A tyrosine on one helix of the target, a bacterial IS200/IS605 family transposase, sat amid the surface covered by a 91-residue helical minibinder. Nothing was assayed: all structures and effects on binding were model predictions.

Target: MSQTLVSLLVHIVFSTKHREALITAEIEPSLYAYLGGIARTHQSRLLTAGGTANHVHLLISLSKTIALSDLLEKIKAGSSKWIKTQGTQFRAFHWQDGYGAFSIGASQIPALKTYIGRQKEHHVKKTFEEELIELLTKYGIEYNDKYLWD

Starting binder: SEEEREFARGMAILMGRVEYLRLLREDPDSPRVERAAERFGDALFDSGDFERLAELAERHGDRYEAEFREVLRMLNEELVREHERSRRRLQ

Co-folded model of the target and the binder:
Amino acid sequence: MSQTLVSLLVHIVFSTKHREALITAEIEPSLYAYLGGIARTHQSRLLTAGGTANHVHLLISLSKTIALSDLLEKIKAGSSKWIKTQGTQFRAFHWQDGYGAFSIGASQIPALKTYIGRQKEHHVKKTFEEELIELLTKYGIEYNDKYLWD
Amino acid sequence: SEEEREFARGMAILMGRVEYLRLLREDPDSPRVERAAERFGDALFDSGDFERLAELAERHGDRYEAEFREVLRMLNEELVREHERSRRRLQ
Repeated sequence: MSQTLVSLLVHIVFSTKHREALITAEIEPSLYAYLGGIARTHQSRLLTAGGTANHVHLLISLSKTIALSDLLEKIKAGSSKWIKTQGTQFRAFHWQDGYGAFSIGASQIPALKTYIGRQKEHHVKKTFEEELIELLTKYGIEYNDKYLWD
Repeated sequence: SEEEREFARGMAILMGRVEYLRLLREDPDSPRVERAAERFGDALFDSGDFERLAELAERHGDRYEAEFREVLRMLNEELVREHERSRRRLQ
């Protein structure tokens, strides 16, 4: 039997629709656990997660058997439905349509885990919008301002 | 009623998922985990089950809602523990 050995690591970011502050501190651990469970169902692994009330950062080891866009669709759809069942305060919950995704090397994992773990500190002075633009610039990704926040 | 029986069946399934996660935490290599996974594991993250049970609980009053919320709380606790264990293994 052949063995396929891959390292496909992706840093993924996306917000709630309109950056609404709907992710409460109380639901946060359960939300991240649920996201990790969805990833595991699709042979992928959520290595770390973090964020603020209006957005999440995921570090995912992506399976060779699923396209990134397919995994993110399952993550977003499943978690949106799940969180709406967790309390009436979540009935209006929606994710934005898009996401940012940036491939990383294994040597970047420790620094990225620290960055993701400190999201609330990071956003004392910086909005998610500013953070996303910095990431897109860092990775040289062209974007259209008009569609960035959809 | 039929909806009450449907709710009871769904709640039993959710409790089976809680038991599966506890077994996975306590003895992940056990043959019992494999059997439990076949019954409860692959649908664990199918949010349609939660949506239907939430709907039924809402229609049938505060006692049903309280029962649903308690099982959800138990399930979420086990999910968090499993996530933390899984994350440490992948480190």

The binder's second helix met that tyrosine, Tyr34. Its third reached the target's Thr85 and Arg91, and its fourth ran past Gln86 and Ala33 to the strand carrying Leu47. Each trial mutated the best binder so far, the incumbent.

## Trial 1

Glutamate went in place of Arg9, which had no steady target contact, and isoleucine in place of Arg87, which grazed the target's Leu46, Leu47 and Thr48. The pair was a predicted winner for binding and became the incumbent. Ile87 packed against Leu47, and binder His83 gained the target's Tyr32. The nonpolar contact may have helped, though neither mutation was tested alone.

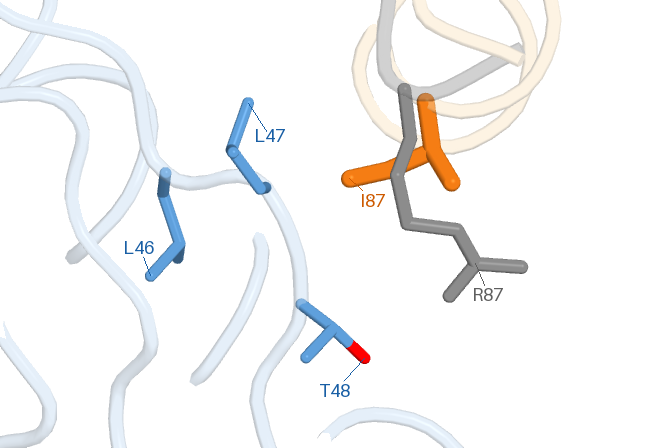
Isoleucine in place of Arg87 near target Leu46, Leu47 and Thr48, with the old side chain gray, the new orange and target residues blue. These views use one predicted model apiece and draw its polar contacts as dashes; a bond that most other predictions lack is treated as absent in the text.

## Trial 2

This trial put valine in place of Ala54, glutamate in place of Arg69 and valine in place of Ser86. Ala54 had rested on the target's Thr85, Arg69 had hydrogen-bonded to the backbone of Thr85 and Gln86, and Ser86 had brushed Arg40. Predicted binding weakened. Both valines packed against the target, but Glu69, unable to donate those hydrogen bonds, lost contact, a plausible cause.

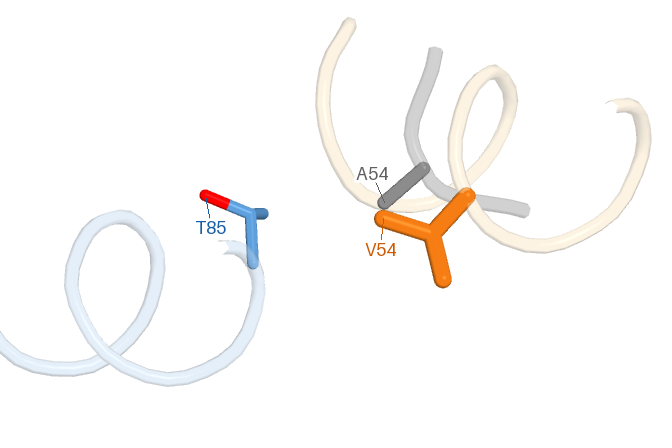
Valine in place of Ala54, beside target Thr85.

## Trial 3

Lysine went in place of Phe45, methionine in place of Ser47 and tyrosine in place of Phe68. Phe45 had lain on the target's Tyr34 and Gly37, and Ser47 on Gly78 and Lys81, each with a backbone hydrogen bond to Tyr34; Phe68 had skimmed Thr85. Against the incumbent, this was predicted to be a poorer binder. Met47 packed on Tyr34 and Trp82, and Tyr68 bonded to Thr85's backbone, but Lys45 held nothing. Losing the aromatic ring probably hurt.

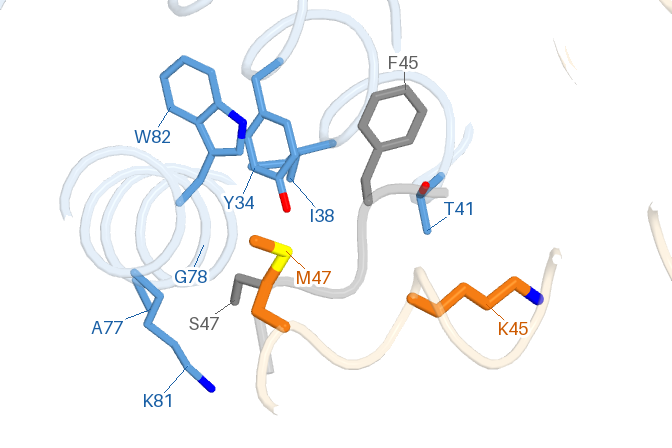
Methionine in place of Ser47 and lysine in place of Phe45, near target Tyr34, Gly78, Lys81 and Trp82.

## Trial 4

The mutations were threonine in place of Glu51, valine in place of Arg69 and methionine in place of Ile87. The old residues had met the target's Lys81, the Thr85–Gln86 backbone and Leu47, respectively. Predicted affinity fell sharply. The binder could not be placed reliably, so no contacts explained the drop, although valine could not have supplied arginine's hydrogen bonds.

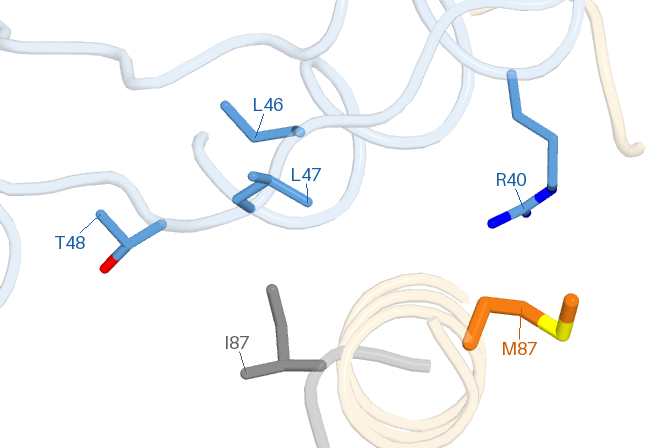
Methionine in place of Ile87, laid onto the earlier pose near target Arg40, Leu46, Leu47 and Thr48.

## Trial 5

Tyrosine went in place of Ser47, which sat against the target's Tyr34, Gly78 and Lys81, and isoleucine in place of Leu90, which lay on Arg45 and Leu47. The pair was a heavy loser for predicted binding, with no trustworthy pose. A rigid ring may have crowded the serine's space, or isoleucine's branching may have suited the strand poorly.

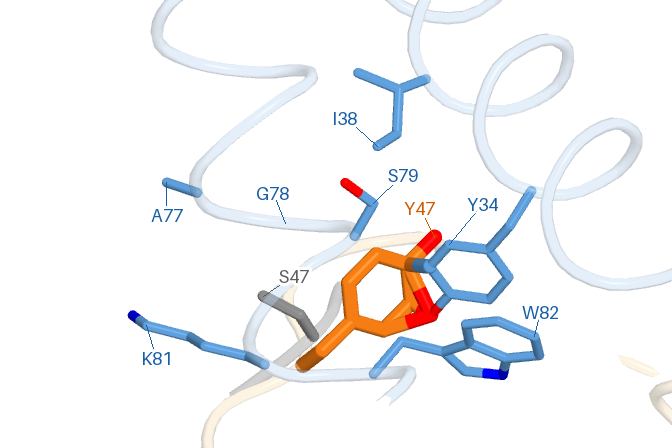
Tyrosine in place of Ser47, among target Tyr34, Gly78, Lys81 and Trp82.

## Trial 6

This trial put histidine in place of Arg69, the partner of the target's Thr85–Gln86 backbone, and valine in place of Leu79, which grazed Ala33 and Tyr34. Computed binding weakened relative to the incumbent. Val79 packed on both neighbours and new hydrogen bonds formed elsewhere, but His69 only brushed Thr85, perhaps lacking arginine's reach.

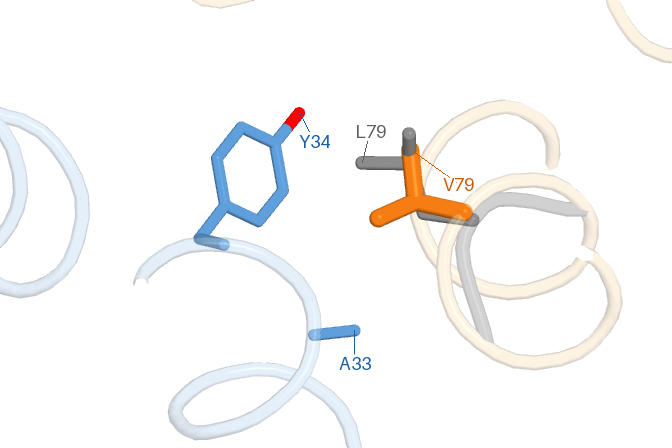
Valine in place of Leu79, beside target Ala33 and Tyr34.

## Trial 7

Aspartate went in place of Glu3, which had no steady contact, and glutamate in place of Asp46, which skimmed the target's Tyr34. The result was predicted to be a better binder and became the incumbent. Neither position's contacts changed, leaving the gain largely unexplained, though binder Glu51 and Leu72 now packed on the target's Thr85 and Gln86, respectively.

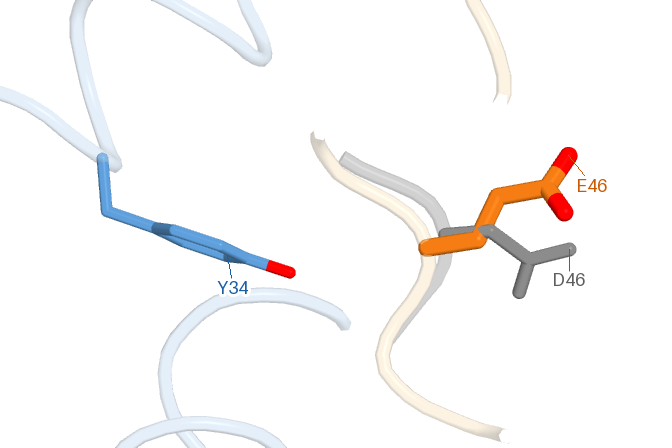
Glutamate in place of Asp46, beside target Tyr34.

## Trial 8

Glutamate went in place of Arg35 and leucine in place of Asp49, neither previously in steady contact, with tryptophan in place of His83, which lay on the target's Tyr32 and Ala33. Predicted affinity went down. Trp83 additionally reached Leu46 and Thr48, while binder Ser47 lost the target's Lys81 and Trp82, and Glu51 lost Thr85. Gains at one end may have cost fit at the other.

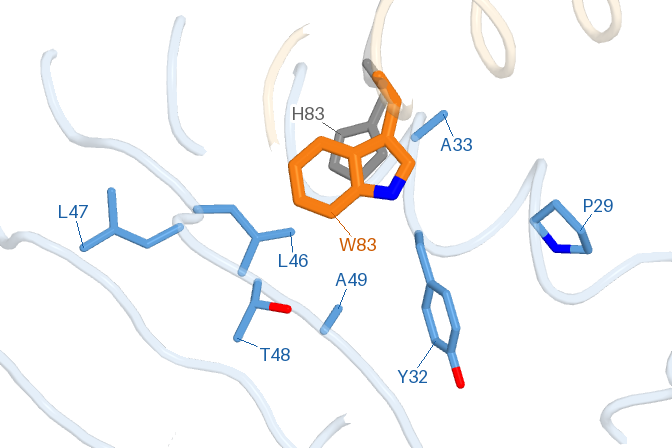
Tryptophan in place of His83, near target Tyr32, Ala33, Leu46 and Thr48.

## Trial 9

The mutations were glutamine in place of Glu58, which formed a salt bridge with the target's Arg91, and arginine in place of Leu90, which covered Arg45 and Leu47. In the prediction they lost badly, and no dependable pose emerged. Removing the bridge's negative charge or putting a positive one beside Arg45 could each have been responsible.

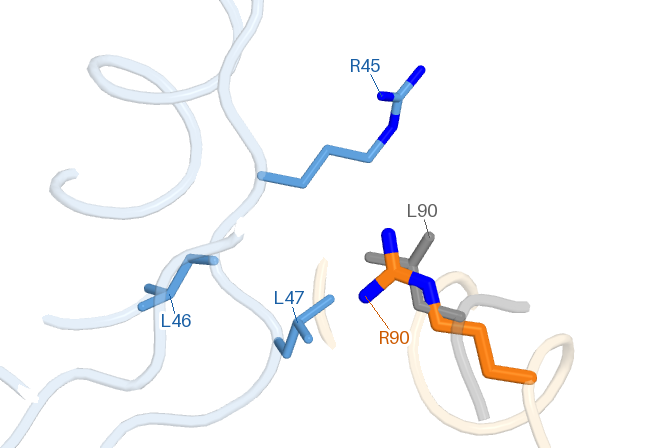
Arginine in place of Leu90, laid onto the earlier pose near target Arg45, Leu46 and Leu47.

## Trial 10

Alanine went in place of Arg17 and glutamine in place of Glu19, both without steady contacts, and arginine in place of Ile87, which packed on the target's Leu47. Predicted binding improved, and this became the incumbent. The restored Arg87 only grazed Leu47, so isoleucine's packing was evidently dispensable. Binder Leu24 gained the target's Arg40, and Leu44 packed on Tyr34, taking over Phe45's backbone hydrogen bond, while Ser47 lost Lys81 and Trp82. The first-helix mutations may have reseated the binder indirectly.

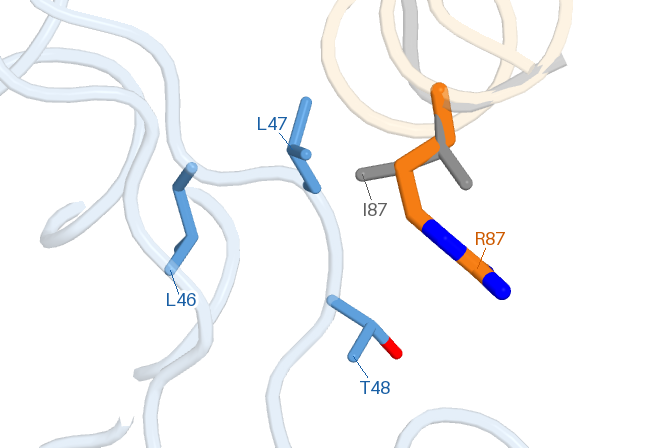
Arginine in place of Ile87, near target Leu46, Leu47 and Thr48.

## Trial 11

This trial put histidine in place of Phe45, which covered the target's Tyr34, Gly37 and Ile38, and glutamate in place of Arg87, which brushed Leu47. The variant was predicted to be a far poorer binder and had no reliable pose. Histidine, like lysine earlier, was probably too polar for that patch, though the charge reversal may have contributed.

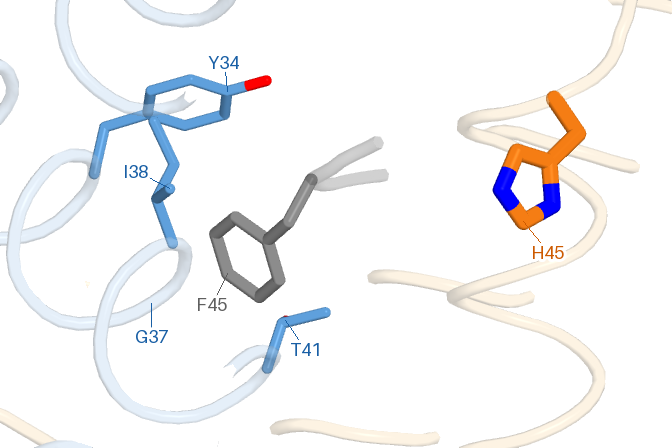
Histidine in place of Phe45, laid onto the earlier pose near target Tyr34, Gly37, Ile38 and Thr41.

## Trial 12

Isoleucine went in place of both Leu24 and Leu72, and alanine in place of Leu79. These leucines had packed on the target's Arg40, Gln86 and Ala33–Tyr34, respectively. Modelled affinity dropped steeply, and the binder's position became uncertain. Reshaping or shortening these side chains together likely loosened the fit.

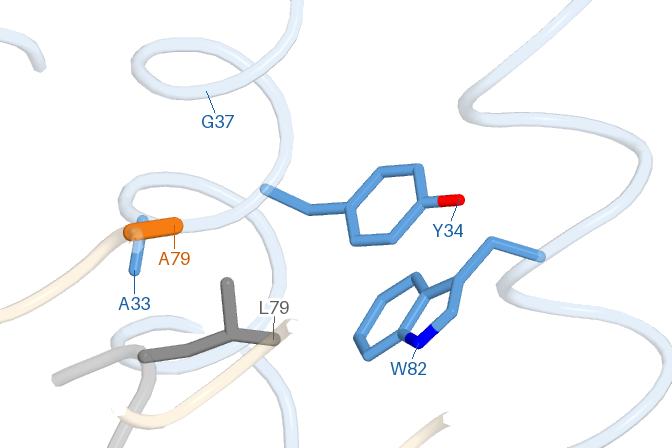
Alanine in place of Leu79, near target Ala33, Tyr34, Gly37 and Trp82.

## Trial 13

The mutations were asparagine in place of Leu44, which packed on and backbone-bonded to the target's Tyr34, and aspartate in place of Phe68, which skimmed Thr85. They were major losers for predicted binding. The binder adopted a different pose, with Asn44 out of contact and Asp68 salt-bridged to the target's Arg40. Polar replacements may have undermined both the interface and the binder's own packing.

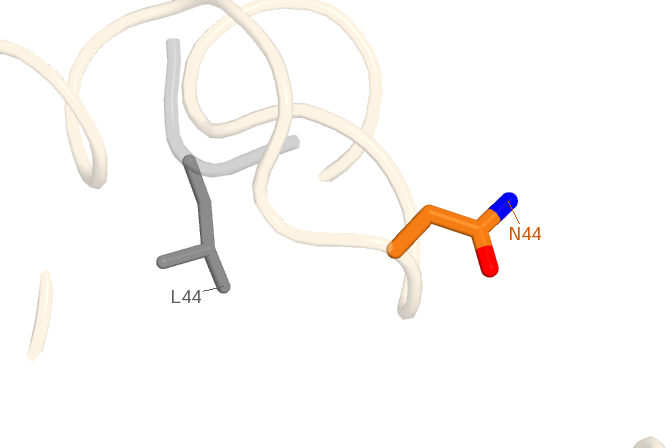
Asparagine in place of Leu44, with the old binder laid onto the new pose and no target residue near enough to draw.

## Trial 14

Glycine went in place of Asp42, which grazed the target's Thr41, isoleucine in place of Leu72, which lay on Gln86, and valine in place of Leu79, which met Ala33 and Tyr34. Computed binding weakened greatly. Gly42 lost contact, Ile72 only brushed Thr85 and Gln86, and both Val79 and binder Leu44 stopped packing on Tyr34. New contacts elsewhere apparently could not make up for this looser grip.

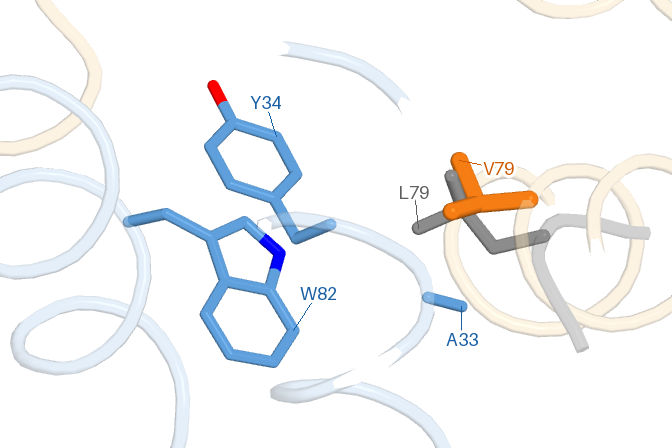
Valine in place of Leu79, near target Ala33, Tyr34 and Trp82.

## Trial 15

This trial put glycine in place of Leu72, which packed on the target's Gln86, and glutamate in place of Gln91, which skimmed Lys113. Against the incumbent, it was predicted to bind far more poorly. Glu91 still only skimmed Lys113, whereas Gly72 lost contact. Glycine, which removes packing and destabilizes helices, was the likelier cause.

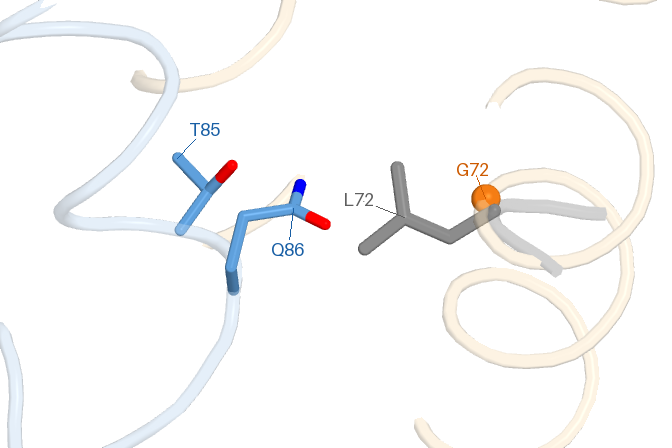
Glycine in place of Leu72, near target Thr85 and Gln86.

## What the predictions favored

The best design came from trial 10, with a confidently modelled interface and predicted binding far better than the start's. It carried Asp3, Glu9, Ala17, Gln19 and Glu46, with position 87 back at arginine.

Final binder: SEDEREFAEGMAILMGAVQYLRLLREDPDSPRVERAAERFGDALFESGDFERLAELAERHGDRYEAEFREVLRMLNEELVREHERSRRRLQ

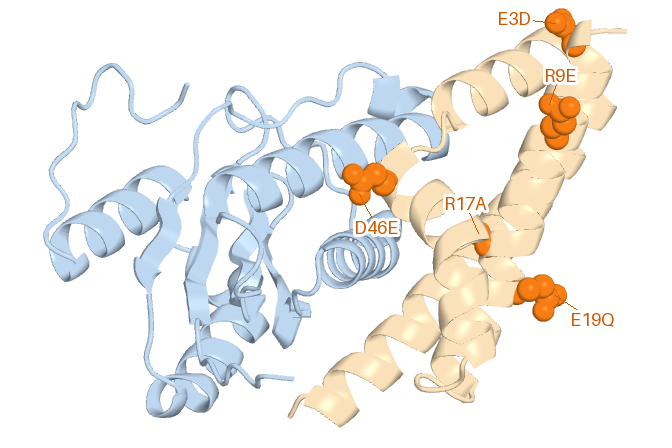
The final complex, with the target pale blue, the binder pale orange and side chains differing from the start as orange spheres.

The predictions favored nonpolar cover around the target's Tyr34 from binder Leu44, Phe45 and Leu79, with Leu72 against Gln86 and Leu90 on Arg45 and Leu47. Around these they kept a long hydrogen-bond donor, Arg69, for the target's Thr85 backbone, and acidic Glu46, Glu58 and Glu82 opposite its Lys74, Arg91 and Arg40.

Because mutations always came in groups, the cautions were inferences. The predictions disfavored polar side chains at binder positions 44 and 45, bulk at 47 and 83, replacing Arg69, and shortening or reshaping the leucines at 72, 79 and 90. The improvements that lasted left this core's side chains alone and lay mostly away from the interface.